# Side-chain replacements in a nanobody against a hemerythrin-like protein

The target is a hemerythrin-like domain-containing protein from Dacrymycetaceae.

Target sequence: MNMSDSRWARVSDKLATFHGFLAAQLDATYDLADGTFQRRGMSLQTFISEVADFKRQLETHINTEARHIYPMLAQRMPAFTPGQRLSGAHGVVRRGVDGIESIIAKTTANPASYNGGELRQCIDSFRSTLYALFADELRELHPANMQRYWSLNEVIALPV

Starting nanobody, numbered sequentially along the chain: QVQLQESGGGLVQAGGSLRLSCAASGRTSDIKTMGWFRQAPGKEREFVAAIVLDVGYTKYVDSVKGRFTISRDNSKNTVYLEMNSLKPEDTAVYYCGAKKSYSITYLLPEDIDYWGQGTQVTVSS

In silico complex, binder last:
């Protein structure tokens, strides 16, 4: 079996693509939050709709990992089992998602209550944990580590 | 270094359908997002729809939701805009655009790295 075969990286490459997308959305949301959205011509209502889209994408990703991807990988890879560091990071991120949802609801009910500092603080409460989670996932899914637990045919077939 | 070629425009009666295509060539591995803008005479170019390529996330302007569908052919470096229930207000030159980044938060024309030459869509009443 060719250890340099690029298909060993199939799972990590797939996750890295989703990480890039989520990071881009998080960074754009953070940058716009301080009133920059107005300078780009966005109403507050339009901006909050974009925040809601980001929240849904992040939430869907974390739920997909917790409900499908981690259980699948945990069949052989201890790092993905409940109670480990990766699963703990999901909790921090999920609390951040809940915080964003609260800000969306408050701002929708009373637009004058919008506070960009509050939104940025909420993102700051989980952003470093999320990016560390992304890096840790890719480290665990590195081709050299996948070869310890899976055959190449199994990596190709994993439902990710 | 990326070229975008639109096709599929034309004249159609209100209520009709058209399918636009945009084929990308050149250094396409850098492209993360593709989409469609449109420009009616005397108006600014406006966002219509976009797709984040390998992720599959799509976004639409509200006026086309439920009527237009953006998609990608995995094998051809091509995105499509299927336009149904067309209205005279949809009359415009439709431009394909491509970005080297994943972000599609509130797209403006200045966010687009590469443009096609455009294809005319005319919807008669």
């Amino acid at each position: 079996m060719n250890m340099s075969d690029s298909r060993w990286a199939r799972v990590s490459d797939k996750l890295a693509t989703f990480h890039g997308f989520l990071a881009a959305q998080l960074d754009a949301t953070y940058d716009l939050a301080d009133g920059t959205f107005q300078r780009r011509g966005m109403s507050l209502q339009t901006f909050i709709s974009e925040v809601a889209d980001f929240k849904r994408q992040l939430e869907t990703h974390i739920n997909t990992e917790a409900r499908h991807i981690y259980p699948m990988l945990a069949q052989r890879m201890p790092a993905f089992t409940p109670g480990q560091r990766l699963s703990g990071a999901h909790g921090v991120v999920r609390r951040g998602v809940d915080g964003i949802e609260s800000i969306i609801a408050k701002t929708t009910a009373n637009p004058a209550s919008y506070n960009g500092g509050e939104l940025r603080q909420c993102i700051d409460s989980f952003r470093s944990t999320l990016y560390a989670l992304f890096a840790d996932e890719l480290r665990e899914l590195h081709p050299a580590n996948m070869q310890r637990y899976w055959s190449l045919n199994e990596v190709i077939a994993l439902p990710v | 270094q990326v070229q975008l070629q639109e096709s599929g425009g034309g004249l159609v009666q209100a209520g009709g359908s058209l399918r636009l295509s945009c084929a990308a060539s050149g250094r396409t591995s850098d492209i993360k997002t593709m989409g469609w803008f449109r420009q009616a005479p005397g108006k600014e170019r406006e966002f219509v729809a976009a797709i984040v390529l390998d992720v599959g996330y799509t976004k639409y302007v509200d006026s086309v939701k439920g009527r237009f569908t953006i998609s990608r052919d995995n094998s051809k470096n091509t995105v499509y805009l299927e336009m149904n229930s067309l209205k005279p207000e949809d009359t415009a030159v439709y431009y394909c655009g491509a970005k080297k980044s994943y972000s599609i938060t509130y797209l403006l024309p200045e966010d687009i790295d590469y443009w096609g030459q455009g294809t005319q869509v005319t919807v008669s009443s």

All structures and binding outcomes here are computed predictions, not measurements.

1. The replacement S103G removes a nanobody CDR3 side chain that grazes target A24, Q25 and A28. In its presence, predicted binding appears diminished. Glycine stays near A24 only, and nanobody T105 loses its hydrogen bond to target Q25. Added flexibility may unsettle the loop.

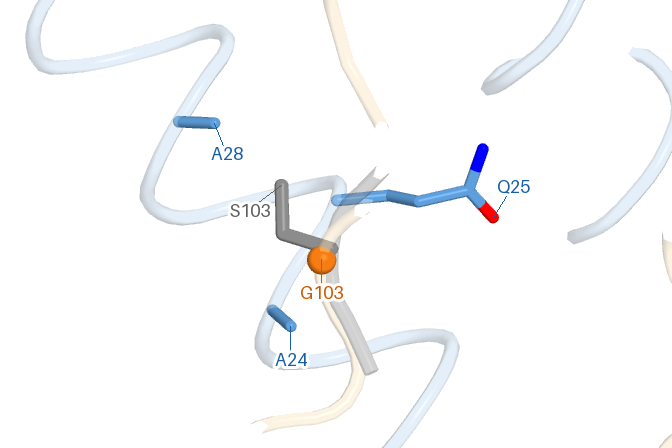
S103G near target A24, Q25 and A28, with the old side chain gray, the new one orange and target residues blue. These views use one predicted model apiece and draw its polar contacts as dashes; the text goes by what most predictions agree on, which may be fewer bonds.

2. This variant combines V52S and D54G in CDR2 with Y102W and L108Y in CDR3. V52 rests on target F21 and Y102 on T17, G20 and F21, while D54 and L108 only brush T17 and R40, respectively. Predicted binding strength seems far lower than for the running best. No reliable pose emerges, so no single replacement can be blamed.

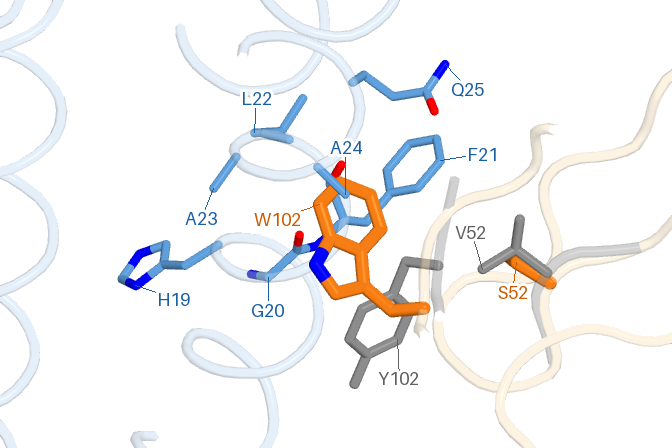
Y102W and V52S laid onto the earlier design's pose, near target G20, F21 and A24.

3. V55Y, I104L, Y106T and D111E come together. V55 lies against target F18 and F21, and I104 grazes Q25. Y106 contacts M42 and T46 and hydrogen-bonds through its backbone to R40, which also forms a salt bridge with nanobody D111. When these replacements enter the running best, predicted binding declines sharply. The model finds no convincing placement, perhaps because several anchors change at once.

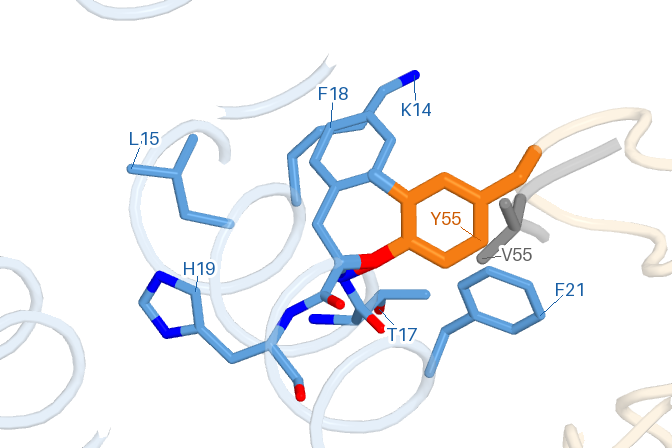
V55Y beside target T17, F18 and F21.

4. V52A, Y57H, Y102W and I104L alter the residues around target F21. V52, Y57 and Y102 all touch that ring, Y57 also reaches Q57 of the target, and I104 is barely engaged. Binding-wise, the variant is predicted to be essentially unchanged, and it is not kept. A52, H57 and W102 preserve the old contacts, while L104 adds packing on F21 and a backbone hydrogen bond to Q25. Nanobody D54 and T105 gain contacts, but Y106 loses its hold on target R40, M42 and T46, so gains and losses may cancel.

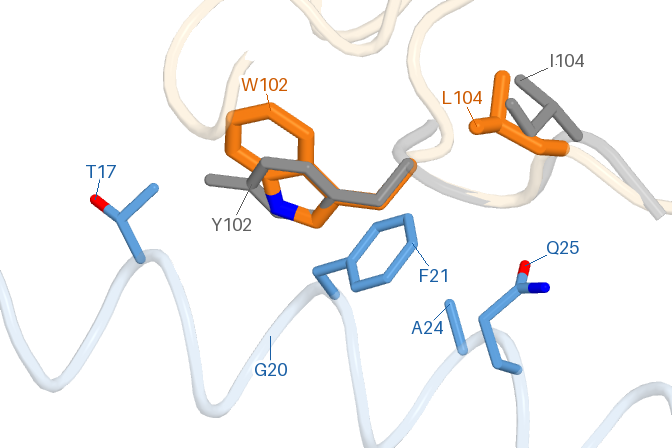
Y102W and I104L near target T17, G20, F21 and Q25.

5. V55L lengthens the CDR2 side chain that sits on target F18 and F21. With this replacement, predicted binding appears greatly diminished. Leucine keeps both contacts and adds T17, and nanobody I104 reaches F21, but Y57 separates from target Q57 and Y106 from T46. Leucine branches farther from the backbone than valine, a shape that may displace its neighbours.

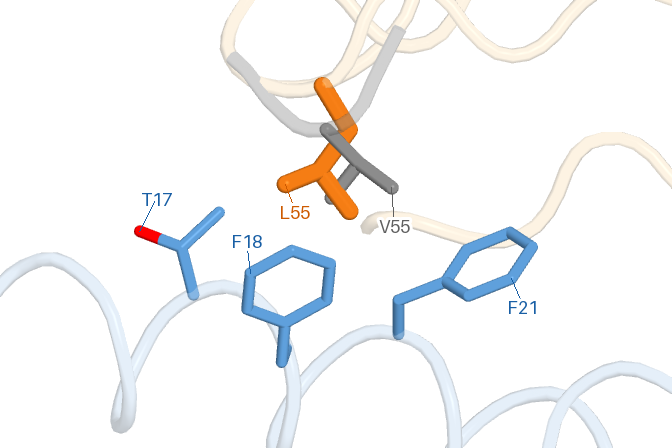
V55L against target T17, F18 and F21.

6. Y57Q removes the ring lying on target F21 and Q57, while S103Y enlarges a residue that skims A24, Q25 and A28. Binding strength is computed to be lower than for the running best. The glutamine still touches F21 and hydrogen-bonds to target Q57, and Y103 settles on A28. Nanobody Y106 gains a hydrogen bond to the G41 backbone but leaves T46. Either the lost ring or the added bulk could be responsible.

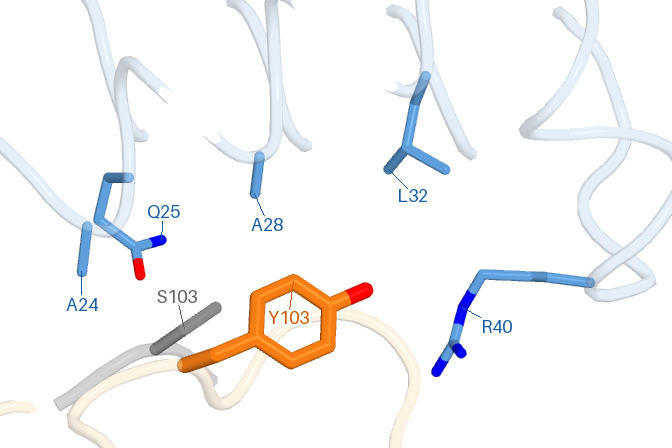
S103Y near target A24, Q25 and A28.

7. D54E extends an acidic CDR2 residue that scarcely reaches target T17. When it is introduced, predicted binding holds steady, and the starting design remains the running best. Glutamate hydrogen-bonds to T17, and nanobody Y106 to the backbone of target G41. Such bonds may do little more than replace bonds to water.

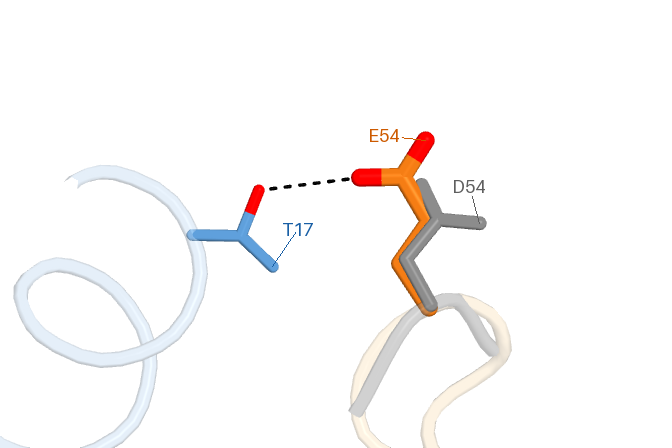
D54E beside target T17.

8. This variant carries Y57S, K59R, Y102W and Y106R. The tyrosines at 57 and 102 contact target F21, Y106 lies by R40, M42 and T46, and K59 forms salt bridges with E50 and D53. In binding terms, the variant is predicted to be severely impaired. It has no dependable pose. Losing the ring at 57 and placing a positive charge near target R40 are both plausible causes.

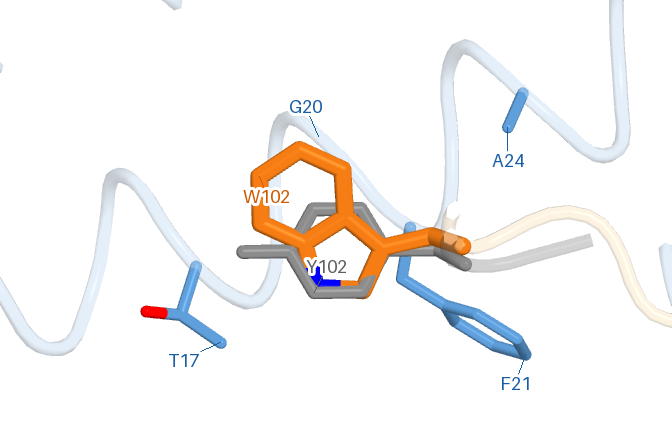
Y102W near target T17, G20, F21 and A24.

9. Y106H puts a smaller ring in place of the CDR3 tyrosine that touches target M42 and T46 and bonds through its backbone to R40. In its presence, predicted binding appears enhanced, and the variant becomes the running best. H106 retains the R40 and M42 contacts, gives up T46, and adds a backbone hydrogen bond to E50. The compact ring probably lets the main chain sit more favorably between these charged target residues.

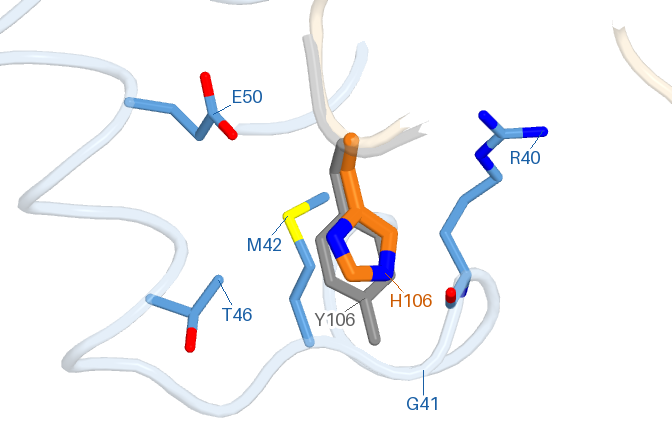
Y106H among target R40, M42, T46 and E50.

10. Y57R substitutes a flexible, charged chain for the ring on target F21 and Q57. Predicted binding strength seems much lower than for the running best. Arginine still touches F21 and hydrogen-bonds to target Q57, and nanobody D54 gains contact with T17. These contacts alone do not explain the loss, but a rigid aromatic face may suit F21 better.

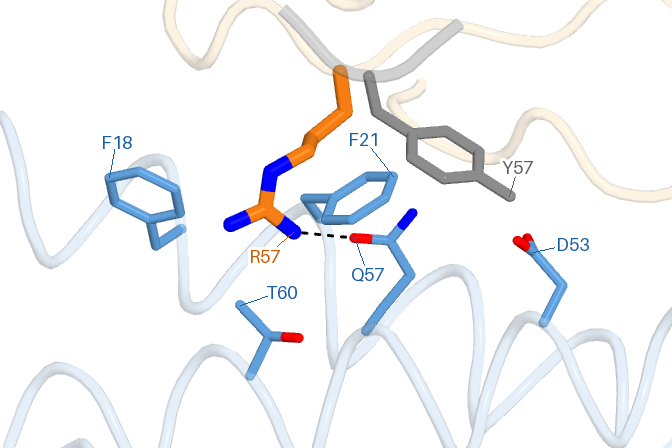
Y57R near target F21, D53 and Q57.

11. S103T and T105I modify CDR3, where S103 now grazes target A24 and A28 and T105 rests against E50. When the pair is introduced, predicted binding improves, and both are carried forward. T103 remains only lightly engaged, whereas I105 keeps E50 and extends to A28 and M42. Filling this partly nonpolar patch with isoleucine is a likely benefit, although neither replacement is tested alone.

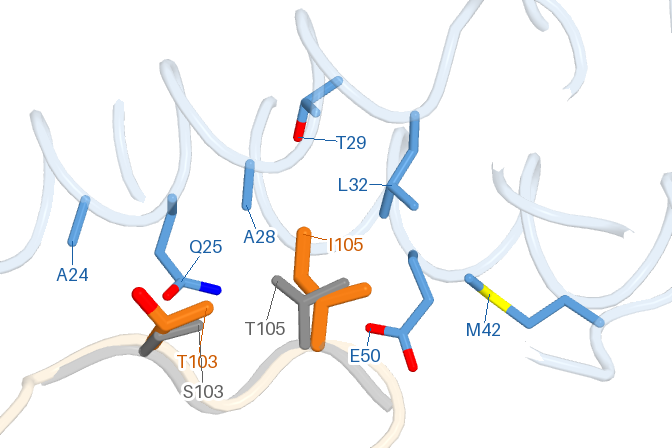
T105I and S103T near target A24, A28, M42 and E50.

12. V55I adds a methyl group to the valine on target F18 and F21. Binding-wise, the variant is predicted to be about the same, so valine stays. Isoleucine keeps both contacts and reaches T17, as leucine does in variant 5. Their different outcomes suggest that the site favors branching next to the backbone, which isoleucine shares with valine.

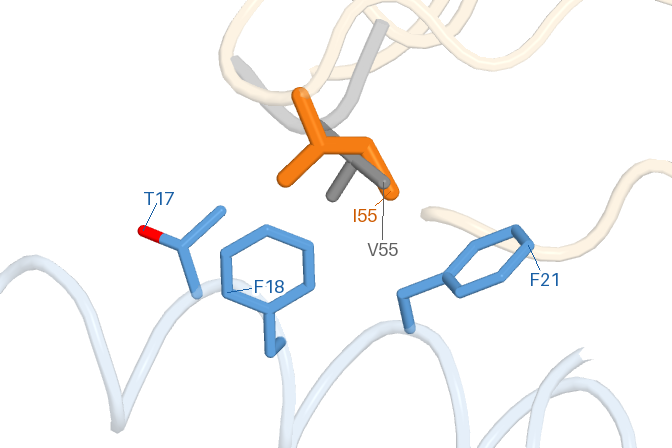
V55I against target T17, F18 and F21.

13. D54L changes the residue at the edge of target T17, and Y57S shortens the one spanning target F21 and Q57. With both present, predicted binding appears markedly diminished. L54 remains peripheral, and S57 touches only F21. Nanobody K59 regains a salt bridge with target D53 and I105 reaches Q25, without making up the loss. In light of variant 10, the missing ring is the likelier cause.

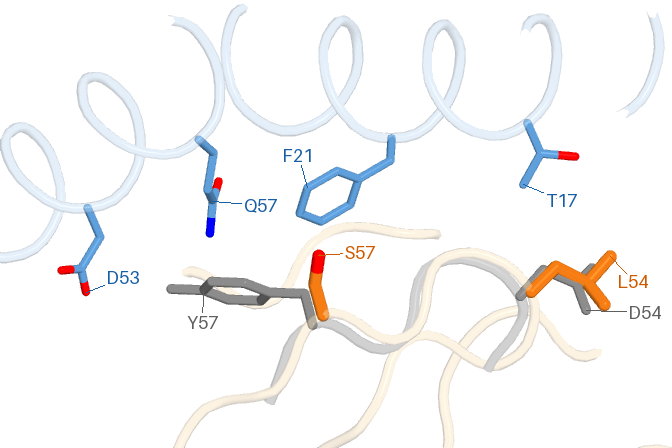
Y57S and D54L near target T17, F21 and Q57.

14. T33V, D54A, V55I and I104V are made together. T33 in CDR1 has no lasting target contact, D54 brushes T17, V55 lies on F18 and F21, and I104 now bonds through its backbone to Q25. Modelled binding strength seems higher than for the running best, and the whole set is adopted. The contacts at these positions are unchanged and do not explain the gain. V55I is neutral alone, so the other replacements or their combination presumably matter.

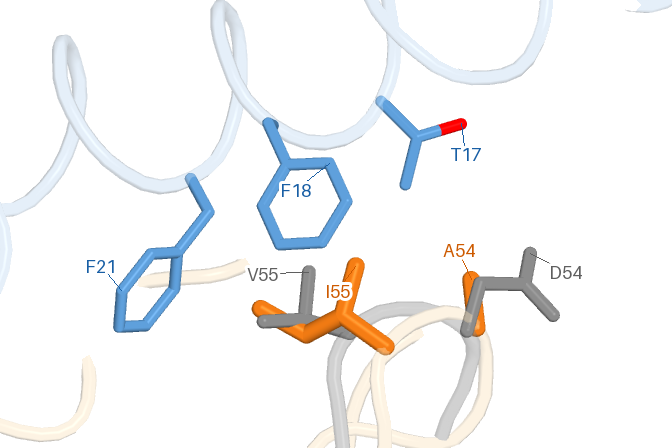
V55I and D54A near target T17, F18 and F21.

15. Y102G deletes a CDR3 side chain that covers target G20 and F21, at a position whose backbone bonds to Q25. When it is introduced, predicted binding declines. The backbone bond survives and nanobody A54 moves against T17, but the packing on G20 and F21 disappears. Target G20 has no side chain, so it probably offers a flat spot that a ring covers well.

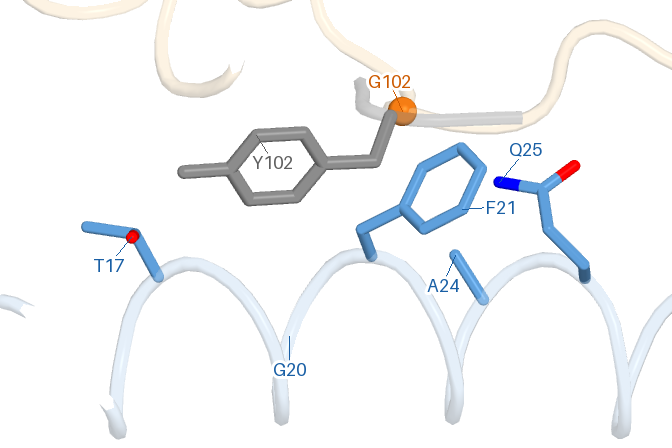
Y102G near target G20, F21 and Q25.

16. A54S adds a hydroxyl at the fringe of target T17, and Y57Q replaces the ring on target F21 and Q57. As for binding, the variant is predicted to be impaired. S54 lies against T17, the glutamine keeps both of tyrosine's partners, and nanobody V104 reaches F21. The contacts give no clear cause, though the result again fits an aromatic preference at 57.

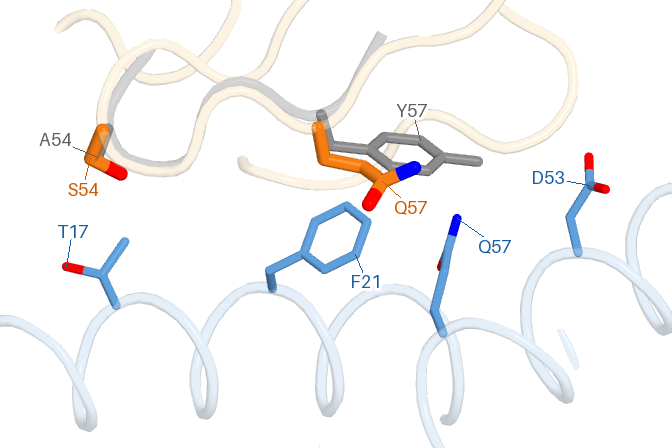
Y57Q and A54S near target T17, F21 and Q57.

17. Y102A leaves a methyl group in place of the ring over target G20 and F21. In its presence, predicted binding appears diminished. As with glycine, the backbone bond to Q25 persists and nanobody A54 meets T17, while the ring's packing is lost. Since alanine is less flexible than glycine, the missing side chain is the likelier explanation for both results.

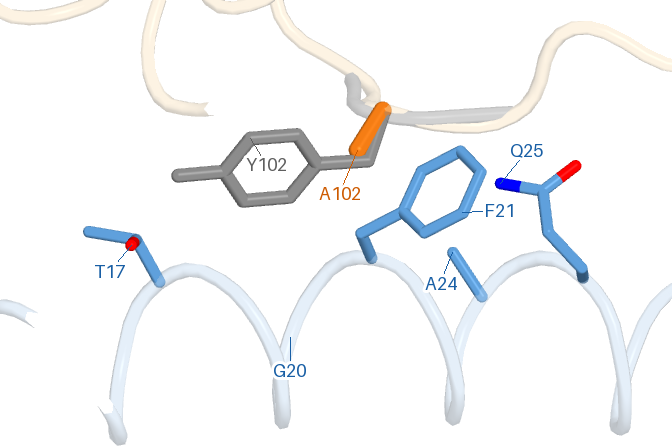
Y102A near target G20, F21 and Q25.

18. This variant combines V52T, Y102R, V104G and D111G. V52 and Y102 contact target F21, the backbones of Y102 and V104 bond to Q25, and D111 pairs with R40. Predicted binding strength seems far below that of the running best. No trustworthy pose is found. Less nonpolar cover for F21, a looser loop and the removal of the acid could each contribute.

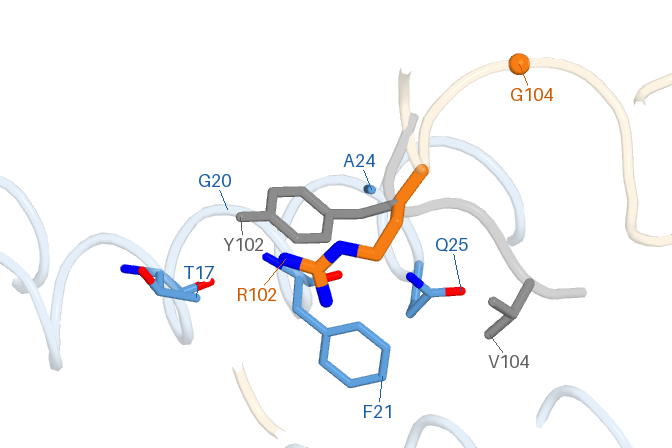
Y102R and V104G laid onto the earlier design's pose, near target G20, F21 and Q25.

The best design overall is variant 14, carrying T33V, D54A, V55I, S103T, I104V, T105I and Y106H. It has a confidently modelled interface and is predicted to bind far better than the starting nanobody.

Final sequence: QVQLQESGGGLVQAGGSLRLSCAASGRTSDIKVMGWFRQAPGKEREFVAAIVLAIGYTKYVDSVKGRFTISRDNSKNTVYLEMNSLKPEDTAVYYCGAKKSYTVIHLLPEDIDYWGQGTQVTVSS

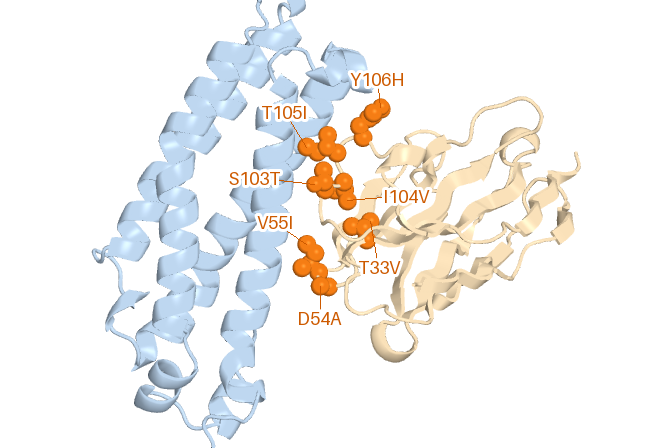
The final complex, with the target pale blue, the nanobody pale orange and the side chains that differ from the start as orange spheres.

The predictions favor a binder that surrounds target F21 with nonpolar and aromatic side chains: a small residue such as valine at 52, valine or isoleucine at 55, and rings at 57 and 102. In CDR3, they favor isoleucine at 105 against target Q25, A28, T29 and E50, seen together with threonine at 103, and histidine at 106 beside M42. Backbone hydrogen bonds hold this loop, from 102 and 104 to target Q25 and from 106 to R40 and E50. Nanobody K59 and D111 retain salt bridges to target E50 and R40, respectively, although neither is tested alone.

The predictions disfavor leucine at 55, nonaromatic polar or charged residues at 57, glycine or alanine at 102, and glycine at 103. An extra side-chain hydrogen bond to target T17 or Q57 brings no computed gain in these variants, where side-chain shape appears to matter more.